# Fitting an antibody to a *Paenibacillus sabuli* flagellar protein

A glutamine sits in a short loop between helices, with glutamates and arginines nearby. This is the site an antibody Fv addresses on a flagellar protein from *Paenibacillus sabuli*, of which the sequence below may be one domain.

Target: MSELCVDHCTECGKVYQKNIRQLCGNCSAEMDRQLESLERYLLRHRDATTEQLAEGTQIPLVRIRGWIRSNKLAIAAYPNLADHCDLCQRPTRSGHLCTSCRTRISSDISDMFALERKRKDQARTALSYKFKS

Starting design: VH: DVQLQESGPGLVKPSQSLSLTCTVTGYSITSDVTYNWIRQFPGNKLEWMGYIYSSGRTKYNPSLKSRISITRDTSKNQFFLQLNSVTTEDTATYYCAIIQQNFNYWGQGTLVTVSA VL: DIVLTQSPTIMSVSPGEKVTLTCSASSSVDDFYMYWYQQKPGSSPKVWIYSTSTLASGVPARFSGSGSGTSYSLTISSMEAEDAASYFCLQTDELPYTFGGGTKLELK

Backbone model:
Amino acid sequence: MSELCVDHCTECGKVYQKNIRQLCGNCSAEMDRQLESLERYLLRHRDATTEQLAEGTQIPLVRIRGWIRSNKLAIAAYPNLADHCDLCQRPTRSGHLCTSCRTRISSDISDMFALERKRKDQARTALSYKFKS
Amino acid sequence: DVQLQESGPGLVKPSQSLSLTCTVTGYSITSDVTYNWIRQFPGNKLEWMGYIYSSGRTKYNPSLKSRISITRDTSKNQFFLQLNSVTTEDTATYYCAIIQQNFNYWGQGTLVTVSA
Amino acid sequence: DIVLTQSPTIMSVSPGEKVTLTCSASSSVDDFYMYWYQQKPGSSPKVWIYSTSTLASGVPARFSGSGSGTSYSLTISSMEAEDAASYFCLQTDELPYTFGGGTKLELK
Repeated sequence: MSELCVDHCTECGKVYQKNIRQLCGNCSAEMDRQLESLERYLLRHRDATTEQLAEGTQIPLVRIRGWIRSNKLAIAAYPNLADHCDLCQRPTRSGHLCTSCRTRISSDISDMFALERKRKDQARTALSYKFKS
Repeated sequence: DVQLQESGPGLVKPSQSLSLTCTVTGYSITSDVTYNWIRQFPGNKLEWMGYIYSSGRTKYNPSLKSRISITRDTSKNQFFLQLNSVTTEDTATYYCAIIQQNFNYWGQGTLVTVSA
Repeated sequence: DIVLTQSPTIMSVSPGEKVTLTCSASSSVDDFYMYWYQQKPGSSPKVWIYSTSTLASGVPARFSGSGSGTSYSLTISSMEAEDAASYFCLQTDELPYTFGGGTKLELK
């Protein structure tokens, strides 16, 4: 038995055997039930906004937006579902940043590399993390 | 430590309006759940009256149509029930409640009697 | 409106007996939105089971819930005195939300 392979559940805080979801068994099963409920609701309400989806399913909006961001909720067929950009709060359909903010940060990275021949490359490391998810 | 508490007059005359306040402690009413009004008639039948969602959007039981209004004051962390043109058939215990899976809290209830 | 029907209205059982309470829906209900509440005299309803089969915090393991579509049940494997109460089902699948009429469970 490896006690070194335990962690705290990100939802309820209980100690659990480490897994890729970072959730205990009960919370992992609840996530599956919630995702299934969202999918069933959307089959009946293809035009739902993300707020309408949260209201109708009684699943917290912040949770739904997190699942859109992490691609756990497939939204390609549902045009009115969105998360919001970390920088400007405009709608996004994946990731942390809208297209315009992502483009602006890419430009800023290029400008910082041009300037950084006079300094060390700290900004590059920080900015590349923003684009990996 | 989330608590809901109903308050308001216990006696209302027919044709007047019933007004109740739900005071929420330990949780902000701007958080993304529904805030419901439910009543229980003599004889124990329960009726969902309506909710206000964290955005301020409302949904009402069609049986209550234009008689019901649910509003809120986010600065006081309170939401309100108004039921117009009451009759003796509106005599019931009124509850405010959060109903969101395991996140589920009800007030103690307040009896409202409609009598001449 | 989805009508939830609970029968019988009153059920008397002896200690240790298995109890099954039923809730029938007039049309199909997504089982994610099916609740059971326990209510004792003088108290507000308390969530007992949510999403058809998930026990609320503090609910004894002798309780279970099951069902799908139009047929739902709450089961107590062995009746205890503290289980005497009224039990209500609730659906939140479609507006308006609707409650069953309740079953009063009494100890014989």

All structures and binding effects here are computed, and none has been tested experimentally. Numbering runs sequentially along each chain, and binder residues are marked heavy or light. Each variant is built from, and compared with, the best design so far.

## 1. Heavy R57Y

Problem: Heavy R57 forms a salt bridge with target E55. Is the R57Y variant predicted to bind more strongly or more weakly?

Solution: Much more weakly, with no reliable placement on the target. Tyrosine lacks the positive charge that probably helps hold E55.

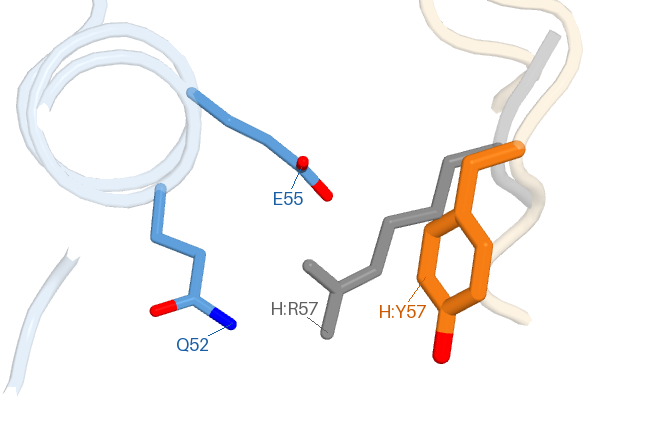
Heavy R57Y, laid onto the earlier pose near target Q52 and E55, with the old side chain gray, the new one orange and target residues blue. Each close-up shows one of several predicted models, with close polar atoms joined by dashes; only those that persist from model to model count as bonds in the text.

## 2. Heavy Y53R + light F32T + light S53Y

Problem: Heavy Y53 rests against target E55, light F32 against target R33, Q34, S37 and I59, and light S53 has no steady partner. Should this variant be considered a downgrade?

Solution: Yes, a large predicted downgrade, and its pose is uncertain. Losing aromatic surface at heavy 53 and light 32 may explain this, but the substitutions cannot be judged separately.

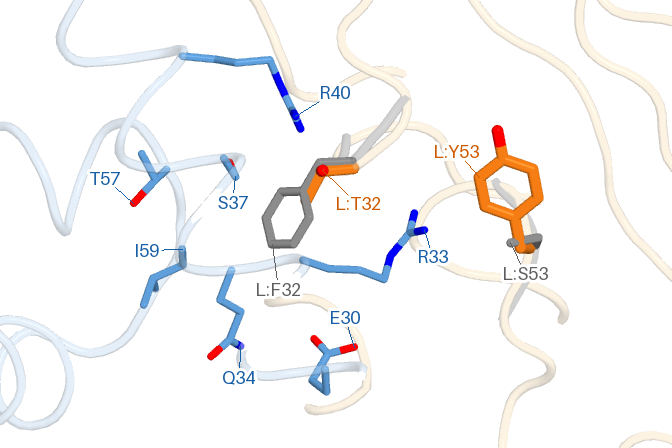
Light F32T and S53Y, laid onto the earlier pose near target R33, Q34, S37 and I59.

## 3. Light E94K

Problem: Light E94 only grazes target R44. Is the binder improved by E94K?

Solution: It appears not; predicted binding hardly changes, and E94 stays. The lysine puts like charge near R44, perhaps tolerated because the contact is peripheral.

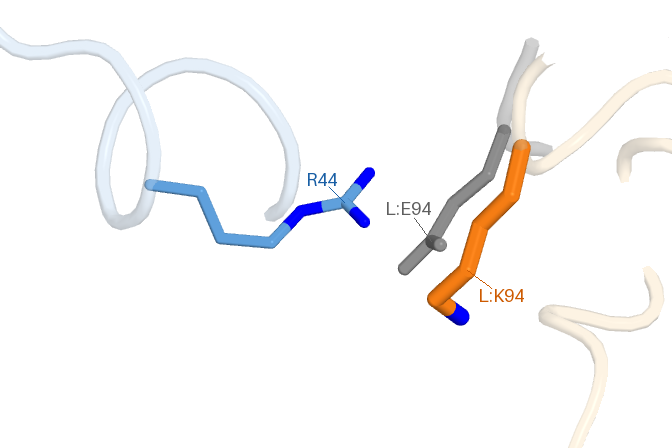
Light E94K beside target R44.

## 4. Heavy T34F

Problem: Heavy T34 hydrogen-bonds to target Q58, the loop glutamine. Gain, loss or no change from T34F?

Solution: A predicted loss, with no dependable pose. Phenylalanine removes the hydroxyl and may be too bulky beside Q58.

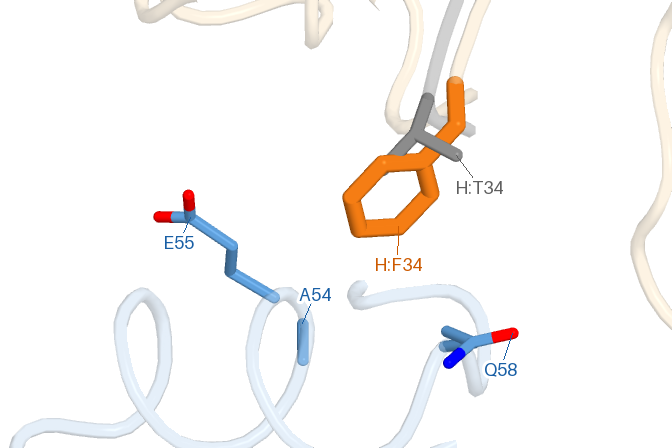
Heavy T34F near target A54, E55 and Q58.

## 5. Heavy Y53W

Problem: Heavy Y53 lies against target E55. Is Y53W expected to enhance or reduce affinity?

Solution: It is expected to reduce it sharply, and the complex cannot be placed with confidence. Being aromatic seems insufficient; tyrosine's size or hydroxyl may matter.

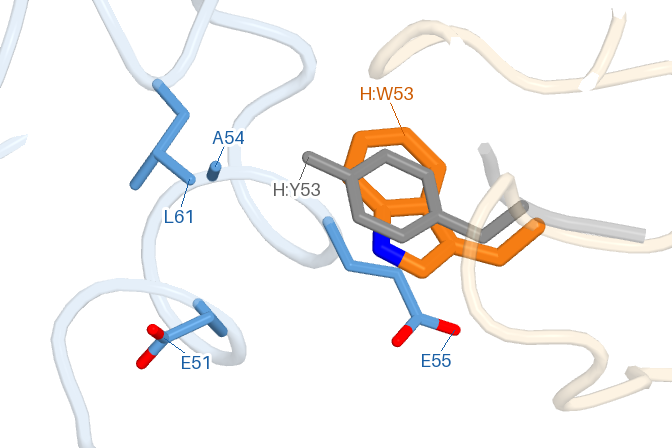
Heavy Y53W near target E51, A54, E55 and L61.

## 6. Light D93E

Problem: Light D93 forms a salt bridge with target R44. Should D93E be avoided?

Solution: No, it boosts predicted binding and is carried forward. The salt bridge persists, and the extra methylene probably lets the carboxylate reach R44 more comfortably.

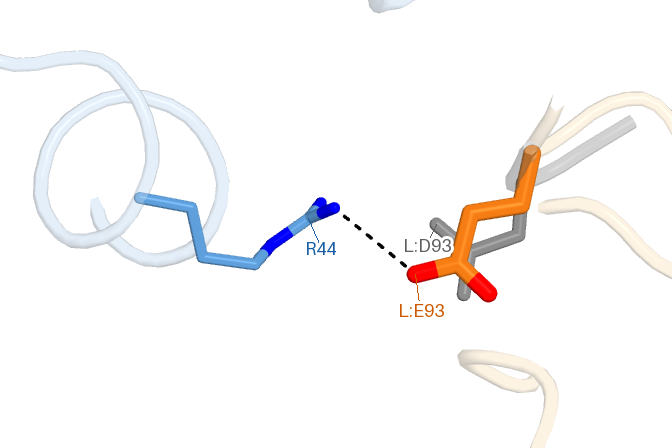
Light D93E beside target R44.

## 7. Heavy I99V

Problem: Heavy I99 makes a backbone hydrogen bond with target Q58. Is the I99V variant a stronger or weaker binder?

Solution: Neither; it is predicted to be about on par, and I99 stays. Valine keeps the bond, as one might expect when a contact runs through the backbone.

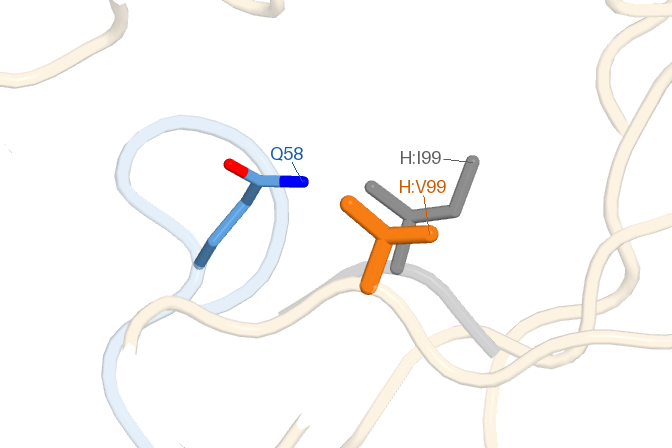
Heavy I99V near target Q58.

## 8. Heavy D32E + light Y33L + light Y97R

Problem: Heavy D32 leans on target L61, light Y33 on target T57, and light Y97 just brushes target Q58. We would like to know whether this variant is a downgrade.

Solution: No, it is a predicted upgrade, and all three substitutions are kept. Heavy E32 still meets L61, light L33 covers both T57 and Q58, and light R97 skims target E55 and Q58.

Elsewhere, hydrogen bonds appear from heavy Q101 to Q58, light D30 to target S37, and light S51 to target R33 through the backbone. Heavy I99 loses its bond to Q58, and light D30 its salt bridge with target R40. A closer fit around Q58 may explain the gain, though no single substitution can take the credit.

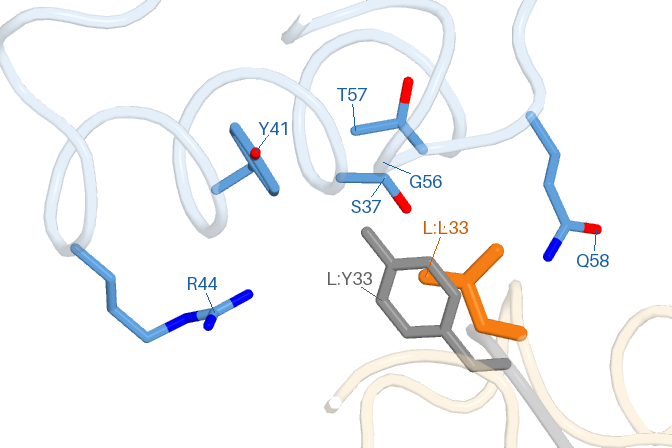
Light Y33L near target S37, T57 and Q58.

## 9. Heavy Y53K

Problem: Heavy Y53 sits against target E55. Is the binder improved by Y53K?

Solution: It appears not; predicted binding worsens greatly and the pose becomes unreliable. Lysine could pair with glutamate, but as with tryptophan, the loss suggests a specific fit for tyrosine.

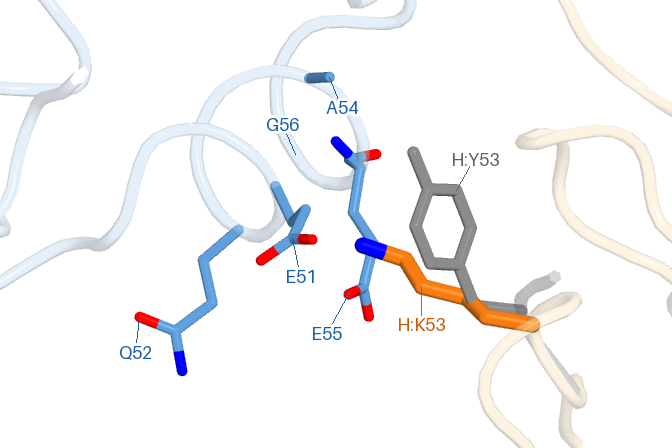
Heavy Y53K, laid onto the earlier pose near target E51 and E55.

## 10. Light Y35N

Problem: Light Y35 hydrogen-bonds to target Q58. Gain, loss or no change from Y35N?

Solution: A large predicted loss. Asparagine makes no lasting contact, probably because it is too short. Heavy Q101 and light L33 also lose Q58, and light E93 stops lying against target R40. New salt bridges from light D30 and D31 to R40, and a hydrogen bond from light T54 to target R33, do not compensate.

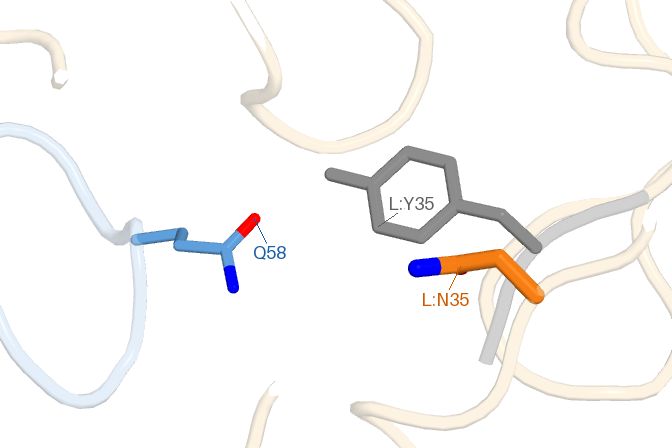
Light Y35N near target Q58.

## 11. Light L95P

Problem: Light L95, in CDR-L3, has no steady contact with the target. Is L95P expected to enhance or reduce affinity?

Solution: It is expected to enhance it, and joins the best design so far. Proline makes no steady contact either, so contacts do not explain the gain. It may stiffen the loop carrying light E93.

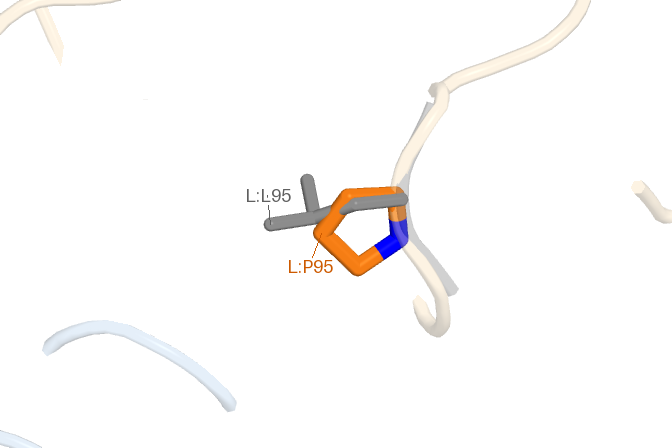
Light L95P, with no target residue close enough to draw.

## 12. Heavy V33A

Problem: Heavy V33, in CDR-H1, has no consistent target partner. Should V33A be avoided?

Solution: Yes, predicted binding drops steeply. Alanine also lacks a partner, but other contacts shift. Heavy E32 gains contact with target P60 and a hydrogen bond to the target L61 backbone, while heavy Q101's bond to target Q58 becomes a backbone one. Light S28 loses target R40, and light F32 loses target I59. Valine may support the loop's shape from within.

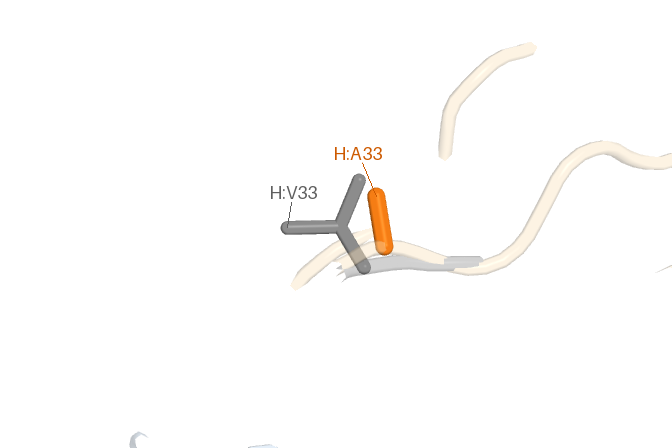
Heavy V33A, with no target residue close enough to draw.

## 13. Heavy Y53R + light S28A + light S53T

Problem: Heavy Y53 now rests on target E51 and E55, light S28 has a backbone hydrogen bond with target R40, and light S53 grazes target R33. Is this variant a stronger or weaker binder?

Solution: Far weaker in the prediction, with no trustworthy pose. Replacing heavy Y53 is the leading suspect, given variants 5 and 9, although the light substitutions may contribute.

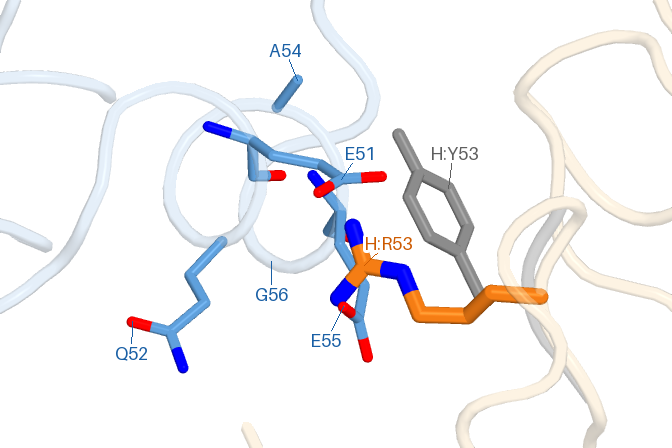
Heavy Y53R, laid onto the earlier pose near target E51 and E55.

## 14. Light T52L

Problem: Light T52 makes only glancing contact with target R33. Should T52L be considered a downgrade?

Solution: Yes, a predicted downgrade. Leucine's contact is equally marginal. Light S51 gains a hydrogen bond to R33, but light F32 no longer lies against that arginine, and this packing may be worth more.

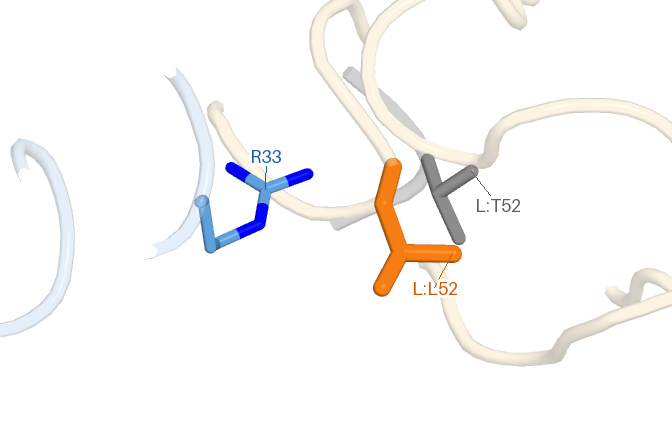
Light T52L near target R33.

## 15. Heavy Q100E + light D31T + light L33F

Problem: Heavy Q100 presses on target Q58 and hydrogen-bonds to its backbone. Light D31 forms a salt bridge with target R33, and light L33 covers target T57 and Q58. Is the binder improved by these substitutions?

Solution: It appears not; predicted binding worsens greatly and the pose shifts. Heavy E100 and light F33 keep the packing, but the backbone bond and salt bridge disappear. So do hydrogen bonds from heavy Q101, light S28 and light D30, although D30 gains a salt bridge with target R40. The lost polar contacts are a plausible cause, but blame cannot be apportioned.

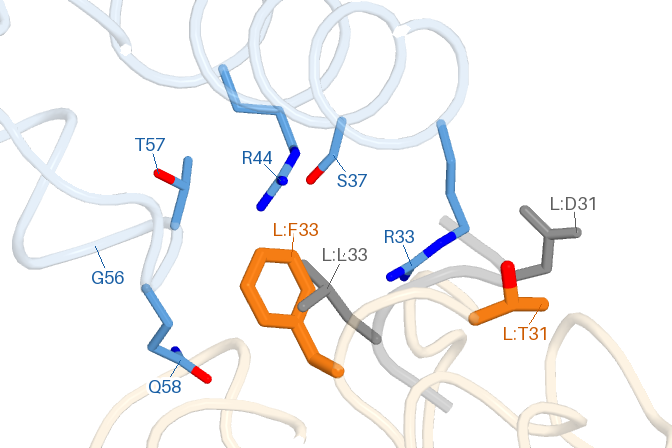
Light L33F and D31T near target R33, T57 and Q58.

## 16. Light D31H

Problem: Light D31 pairs with target R33 in a salt bridge. Gain, loss or no change from D31H?

Solution: A large predicted loss, leaving the pose uncertain. Histidine, like threonine in variant 15, offers no negative charge, which suggests that R33 needs an acidic partner here.

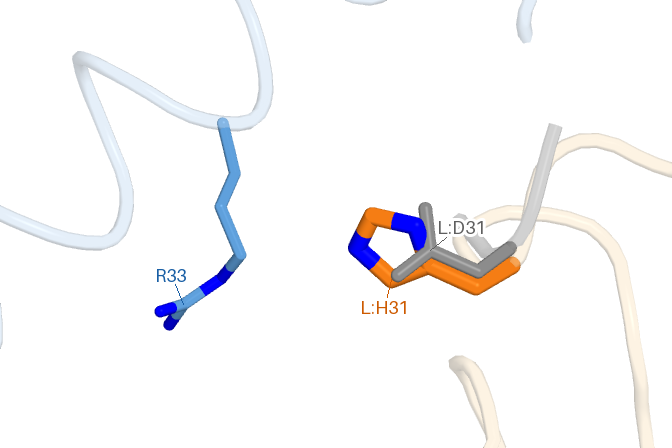
Light D31H near target R33.

## The resulting design

The best design overall is variant 11, carrying heavy D32E + light Y33L + light D93E + light L95P + light Y97R. It is predicted to bind far better than the start, with moderate confidence in the modelled interface.

Final design: VH: DVQLQESGPGLVKPSQSLSLTCTVTGYSITSEVTYNWIRQFPGNKLEWMGYIYSSGRTKYNPSLKSRISITRDTSKNQFFLQLNSVTTEDTATYYCAIIQQNFNYWGQGTLVTVSA VL: DIVLTQSPTIMSVSPGEKVTLTCSASSSVDDFLMYWYQQKPGSSPKVWIYSTSTLASGVPARFSGSGSGTSYSLTISSMEAEDAASYFCLQTEEPPRTFGGGTKLELK

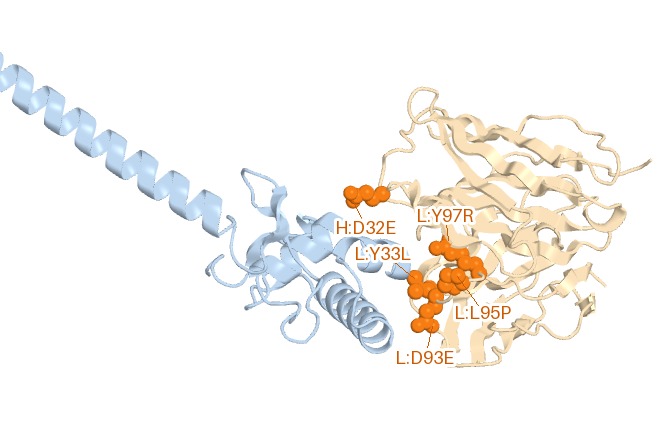
The final complex, with the target pale blue, the binder pale orange and side chains that differ from the start as orange spheres.

## What this target wants

The predictions favor surrounding target Q58 with hydrogen-bonding partners: glutamines at heavy 100 and 101, tyrosine at light 35 and threonine at light 92, with light L33 packed alongside. Target E55 is best served by heavy Y51 and Y53, with arginine retained at heavy 57.

The target's arginines favor acids: aspartate at light 31 for R33, and glutamate at light 93 for R40 and R44. Light F32 supplies a broad aromatic surface against target R33, Q34, S37 and I59. Away from direct contact, the predictions prefer proline at light 95 and valine at heavy 33.

They argue against replacing heavy Y53, removing the charge at heavy 57 or light 31, shortening light Y35 or heavy V33, and adding hydrophobic bulk at heavy 34 or light 52.